# An antibody at a tryptophan-centred site on a Dps protein

A tryptophan, flanked by leucines and lysines, sits at the centre of a largely helical site on a DNA-binding ferritin-like protein (Dps family) from Bacilli. The binder is an antibody Fv. All structures here, and all verdicts on whether binding rises, falls or holds, come from computation rather than measurement.

Target: MENKRSLLDCMLGLEEKKVWKAMEARAKELPESYYEDYKALQKYLWISGTGEWEQSKLIFNGLLDLLEELAAEGRQLTDVTGPDVAAFCDELAENKDWRDKYRQKLNKSVKLEEI

Starting Fv: VH: DVQLQESGPSLVKPSQTLSLTCSVTGDSIDDDFWSWIRKFPGNRLEYMGYVFFLGKAAYNPSLKSRISITRDTSKNQYYLDLNSVTTEDTATYYCANVDDDYWGQGTLVTVSA VL: DIVLTQSPATLSVTPGNSVSLSCRASQSVGNYLHWYQQKSHESPRLLIKYASERVSGIPSRFSGSGSGTDFTLSINSVETEDFGMYFCQQSKSAISTFGGGTKLEIK

This is the structural model for those sequences.
């Protein structure tokens, strides 16, 4: 984990730092278990690296959107990701149109919740 | 209120490692950017680098492999290690959160035989 | 990598007169240019952020202008407490840089 490239290590000027701190503040408004989920996902994506700040910003904001919705509905992260959360993160990092993939997983998760 | 305080030796011999500690009180260092800046004789300021999330750091290219900035969140401290110093590293060293305008008082470090 | 060139290096002024200090960046920094004052034996003090935003508690005689590569700090009616060093600093890049400073001294 520690040796993987991350563009974010070298590229954060003040604009990027302010955005990152705003995402952290938003995350801290989540209930504790959802905040812990966010930090785990953030750590994984940060270490495994997407290579680009703009893409990382979109992914992190998308994760916050998801976790906020799950918290409001009382649902768990694994209800959407399944048991392999790292595979979910890998798909987000590789998907050029991650919104379509996220919507697809969300729709599938709603049907699974009926169980 | 956030306060930063530098500590460490005031005299270091050439070729040794300069090691400084910044102790932060009034807020956690976990989720912010914590820097080292130095002021040379003649009033030139140099931004040395910062450390943040997961101990990731960014370094001034002029310092390259000589510099290491690390942190210990359990002690709420972060550190500067500058290897292979010369007399040209004589400066006043500041720890700072520059973006939020928090500065330590500075500590003069002299590199001399 | 972004070089900030401040001019003049020294500016002598009689209290009551107005001055302007220049900072030029080697490439655009947008409005991510900030001004500091540093008096002897003190830590730097932020005066102006984002090129033109005066920090709370800084006297209105200080103002900043410019964007991109050319920036100016203006001090109207300099007071004796204003003498000291002035630095510009860019925060666009991850590794911030400072200008070489302008020493404001009594004429």

Numbering runs sequentially along each chain. Antibody residues are marked heavy or light, and unmarked residues belong to the target. The central tryptophan is W20. Each mutant is made from, and compared with, the best design so far, called the incumbent.

## The W46 helix and the charged rim

The first mutant is heavy L54V + heavy K56M + light S91A. Heavy L54 rests against K43 and I47, heavy K56 against W46, and light S91 against L14, with which it shares a backbone hydrogen bond. Applied to this binder, the set is predicted to be detrimental to binding. The valine loses I47, the methionine touches L7 and W46, and the alanine keeps the serine's contacts. These modest shifts do not clearly explain the decline.

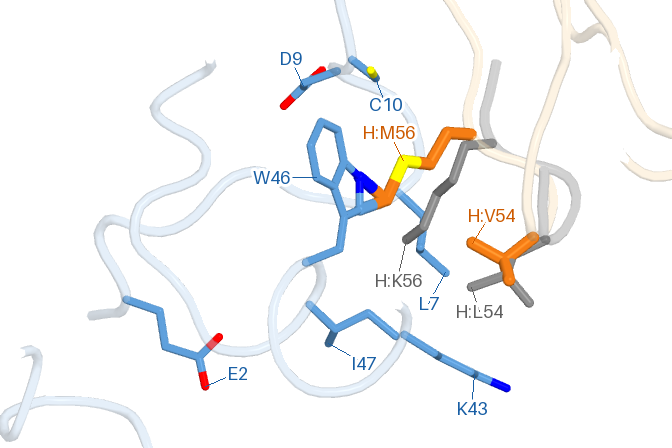
Heavy K56M + heavy L54V near K43, W46 and I47, with old side chains gray, new ones orange and target residues blue. Each close-up shows one of several predicted models, with close polar atoms joined by dashes; the text follows the consensus of the predictions, so the two can differ.

In heavy D31S + heavy F52L + heavy A58V, heavy D31 starts out salt-bridged to K28 and K39 but close to the like-charged E24. Heavy F52 covers L12, W20 and W46, while heavy A58 grazes D9. All told, this variant is expected to bind far more weakly. It has no reliable modelled pose, so new contacts cannot be read. Losing the broad aromatic face is one plausible cause.

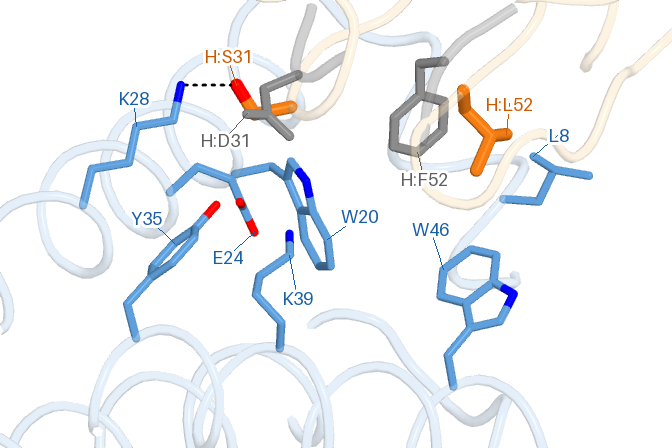
Heavy D31S + heavy F52L with W20, E24, K28, K39 and W46.

Heavy D31F + heavy F53L + light Y32W changes the same aspartate, a phenylalanine lying against W20, K39, Q42 and W46, and a tyrosine that touches L14 and hydrogen-bonds to E15. When it is modelled, the complex is greatly destabilized and its arrangement is uncertain. A phenyl ring may be ill suited to the charges around heavy position 31.

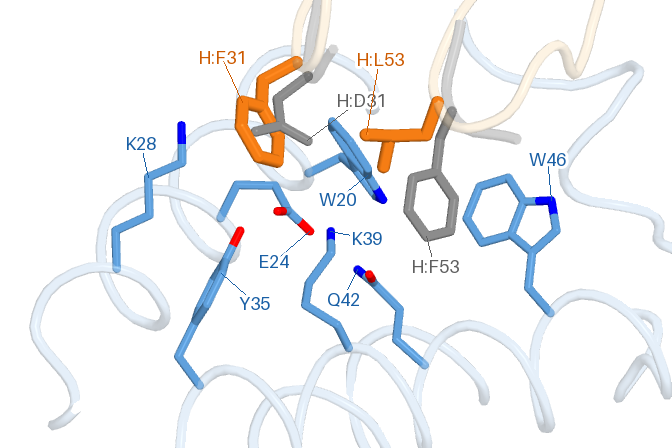
Heavy D31F + heavy F53L, laid onto the earlier pose, with W20, E24, K28, K39 and W46.

Heavy D31Q + light Y32N + light S91A revisits the aspartate between K28, K39 and E24, the tyrosine on L14 and E15, and the serine on L14. Its predicted affinity exceeds that of the incumbent, and all three substitutions are carried forward. Heavy Q31 hydrogen-bonds to W20 and Q42 and lies against E24. Light N32 only brushes L14 and E15, while light A91 keeps the backbone bond. Nearby, light Y50 gains a hydrogen bond to E15, and heavy F53 loses K39. A neutral amide may help by removing repulsion from E24 while still bonding, although its contribution is not isolated.

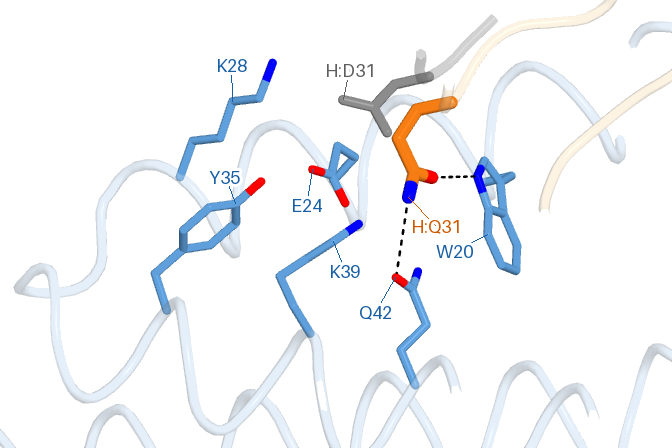
Heavy D31Q with W20, E24, K28, K39 and Q42.

## Around W20, L12 and K17

Heavy F33S + heavy F53L + light A91E alters the ring on L12, K17 and W20, the ring on W20, Q42, K43 and W46, and the alanine beside L14. The combination is predicted to be strongly detrimental, and it yields no dependable pose. Serine probably leaves hydrophobic surface uncovered, and glutamate would put a charge against a leucine.

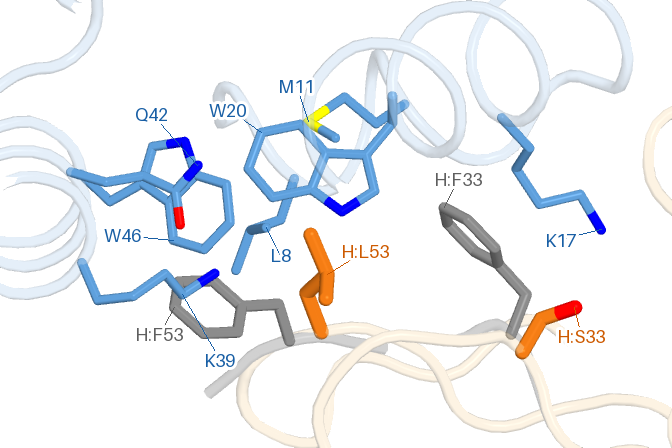
Heavy F53L + heavy F33S with K17, W20, Q42 and W46.

Heavy F52L + heavy D99N + light N32V replaces the ring spanning L12, W20 and W46, an aspartate that touches L14 and pairs with K17, and the asparagine skimming L14 and E15. All told, predicted binding is much weaker, with no trustworthy placement. The heavy F52L substitution, shared with an earlier mutant, is again a suspect.

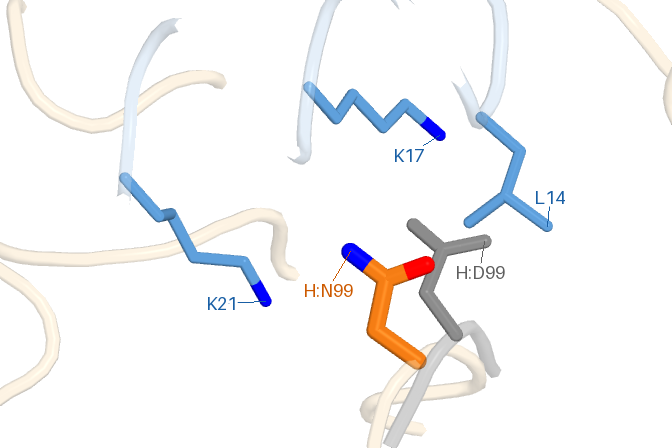
Heavy D99N, laid onto the earlier pose, with L14, K17 and K21.

Heavy Q31T + heavy F52S + heavy F53I changes the glutamine bonded to W20 and Q42, along with both neighbouring rings that contact W20 and W46. The modelled complex is severely destabilized, and the Fv finds no definite position. Shrinking all three side chains may remove too much contact around W20.

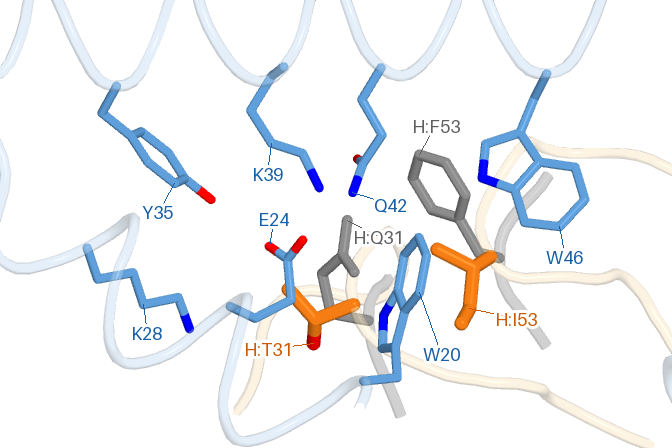
Heavy F53I + heavy Q31T with W20, E24, Q42 and W46.

Heavy K56R + heavy D99P concerns two salt bridges in the incumbent: heavy K56 pairs with D9, and heavy D99, beside L14, with K17. The computed affinity trails the incumbent's by a wide margin. The arginine hydrogen-bonds to S6 and the proline touches only L14, while heavy D32 gains packing on K21 and light H34 on L14. Both bridges are gone with little in exchange, and proline may also constrain its loop unfavourably.

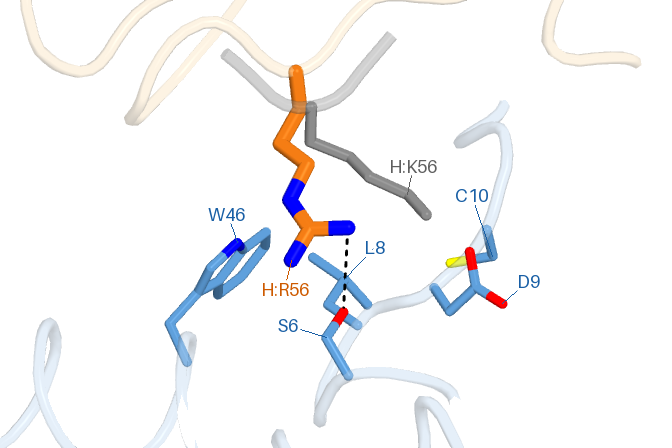
Heavy K56R with S6, L8, D9 and W46.

In heavy F33L + heavy Y50L, the original phenylalanine lies on L12, K17 and W20. The tyrosine lies on K17 and hydrogen-bonds to the backbone of L12. The pair is predicted to harm binding greatly and gives no credible pose. Leucine offers neither a flat face nor a hydroxyl, which suggests that hydrophobicity alone is insufficient here.

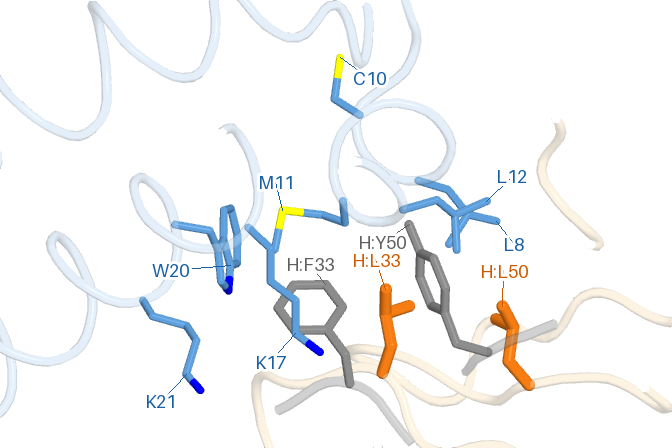
Heavy F33L + heavy Y50L with L12, K17, W20 and K21.

Heavy Y50V + heavy F53E + light K92Y changes that same tyrosine, the ring against W20, Q42, K43 and W46, and a lysine that just reaches G13. All told, the variant is expected to bind far less well, and its orientation is unresolved. Valine cannot make the hydroxyl's bond to L12, and a carboxylate between tryptophans is probably costly.

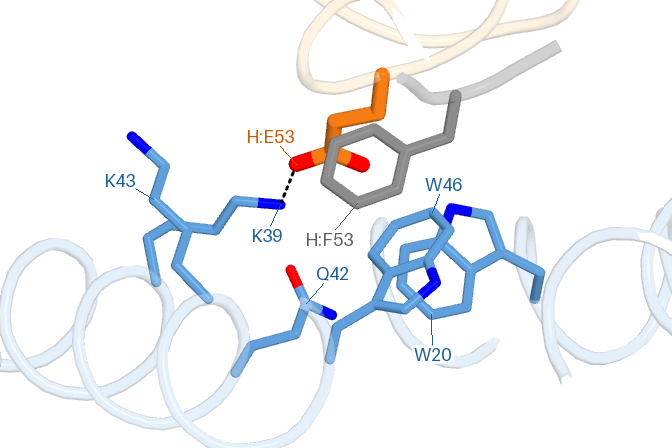
Heavy F53E with W20, Q42, K43 and W46.

Heavy D30E + heavy D99N + light N32F substitutes a residue grazing K39, the salt-bridge partner of K17, and the asparagine at the edge of L14 and E15. In the model, the complex is sharply destabilized and has no settled geometry. Asparagine gives up the ion pair while remaining polar beside L14, which may contribute.

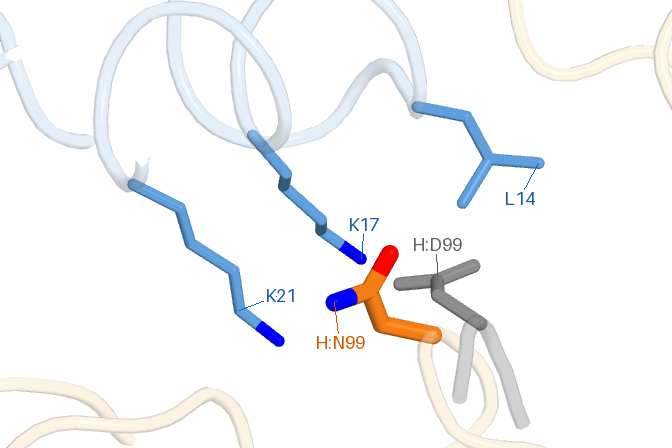
Heavy D99N with L14, K17 and K21.

Heavy F33S + heavy Y50V + heavy D99N changes three residues that touch K17 and also reach L12, L14 or W20. The predicted affinity falls far below the incumbent's, without a reliable pose. Removing both rings and the charge probably leaves this lysine and its hydrophobic neighbours poorly covered.

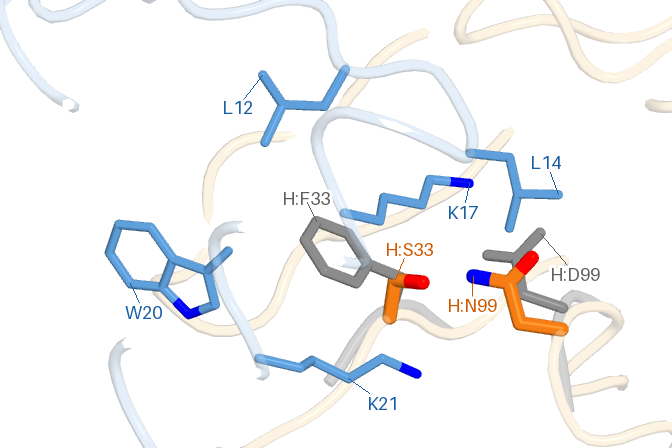
Heavy D99N + heavy F33S, laid onto the earlier pose, with L12, L14, K17 and W20.

## The flanks near I47, K18 and M11

Heavy F53V + heavy L54V shortens adjacent residues, the first touching W20, Q42, K43 and W46, the second K43, W46 and I47. Applied to this binder, the pair is predicted to be beneficial, and both valines are kept. Heavy V53 retains the tryptophans, heavy V54 touches K43 and I47, and heavy Q31 loses its hydrogen bond to W20. The contacts do not explain the gain, though compact side chains may fit the helix better together. Evidently heavy position 53 need not be aromatic, so the earlier declines cannot simply be blamed on losing its ring.

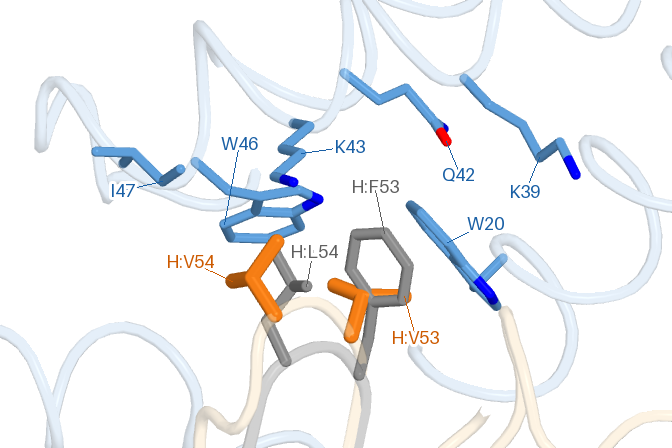
Heavy F53V + heavy L54V with W20, K43, W46 and I47.

In heavy K56M + heavy D99L + light Y50D, the lysine now rests on C10 and W46, and the aspartate touches L14 and pairs with K17. The tyrosine lies over L14, E15 and K18, hydrogen-bonding to the latter two. All told, this variant is predicted to bind more strongly, and it becomes the incumbent. Heavy M56 packs against L8 and W46, heavy L99 against L14, K17 and K21, and light D50 forms a salt bridge with K18. Heavy Q31 gains packing on W20, and heavy D32 on K21. Leucine may compensate for the lost ion pair by covering the lysines' hydrocarbon stems, as asparagine and proline might not. Heavy K56M, like heavy L54V and light S91A, also belongs to the first mutant, so its value may depend on its companions.

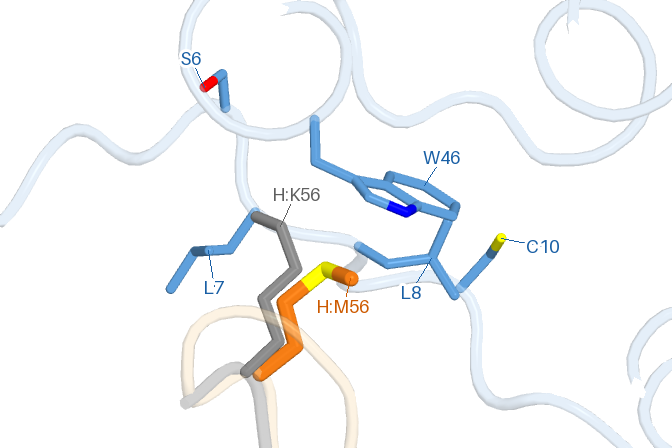
Heavy K56M with L7, L8, C10 and W46.

Heavy D27E + heavy F33L + light A94S alters an aspartate grazing K28, the ring on L12, K17 and W20, and an alanine against M11 and L12. When it is modelled, the complex is greatly destabilized and no clear pose emerges. Loss of the ring is again a likely factor, though a hydroxyl may also suit M11 and L12 poorly.

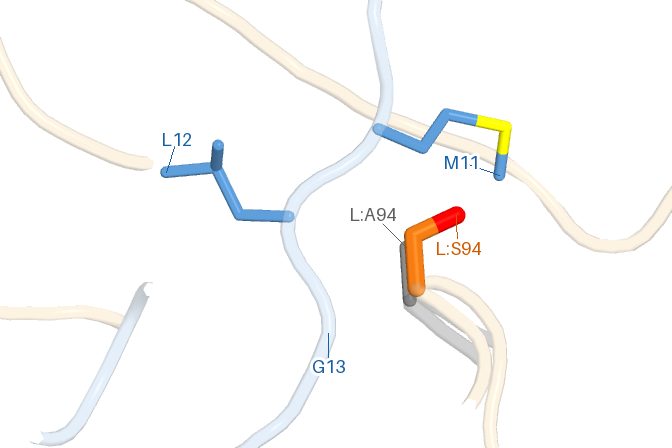
Light A94S, laid onto the earlier pose, with M11, L12 and G13.

## The interface as a whole

The best design combines heavy D31Q + F53V + L54V + K56M + D99L with light Y32N + Y50D + S91A. It is predicted to bind far better than the starting Fv, with a confidently modelled interface.

Final Fv: VH: DVQLQESGPSLVKPSQTLSLTCSVTGDSIDQDFWSWIRKFPGNRLEYMGYVFVVGMAAYNPSLKSRISITRDTSKNQYYLDLNSVTTEDTATYYCANVLDDYWGQGTLVTVSA VL: DIVLTQSPATLSVTPGNSVSLSCRASQSVGNNLHWYQQKSHESPRLLIKDASERVSGIPSRFSGSGSGTDFTLSINSVETEDFGMYFCQQAKSAISTFGGGTKLEIK

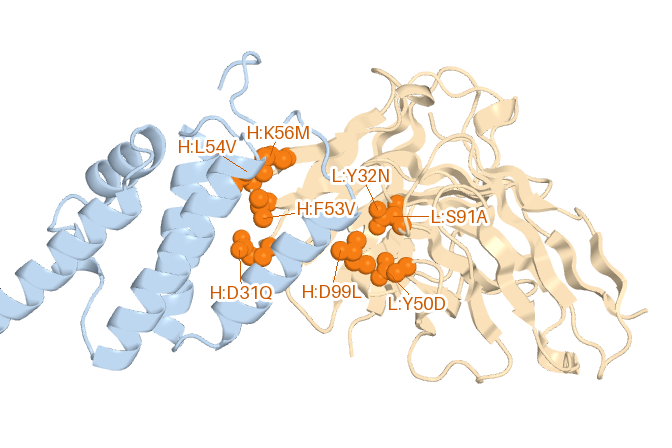
The final complex, with the target pale blue, the binder pale orange and side chains that differ from the start as orange spheres.

The predictions favor an aromatic core over L12, K17 and W20: phenylalanines at heavy 33 and 52, and a tyrosine at heavy 50 bonded to the backbone of L12. Every mutant that replaces one of these fares far worse, although none changes it alone.

Around the core, they favor aliphatic side chains: valines at heavy 53 and 54 along W46, methionine at heavy 56 near L8, leucine at heavy 99 across L14 and the lysine stems, and alanines at light 91 and 94 against L14 and M11. At the rim, they favor a neutral glutamine at heavy 31 for E24 and Q42, a small asparagine at light 32, and aspartates at heavy 32, heavy 100 and light 50 for K21 and K18.

The changes to avoid, on this computed evidence, are shrinking the core rings, placing carboxylates at heavy 53 or light 91, and putting asparagine or proline at heavy 99.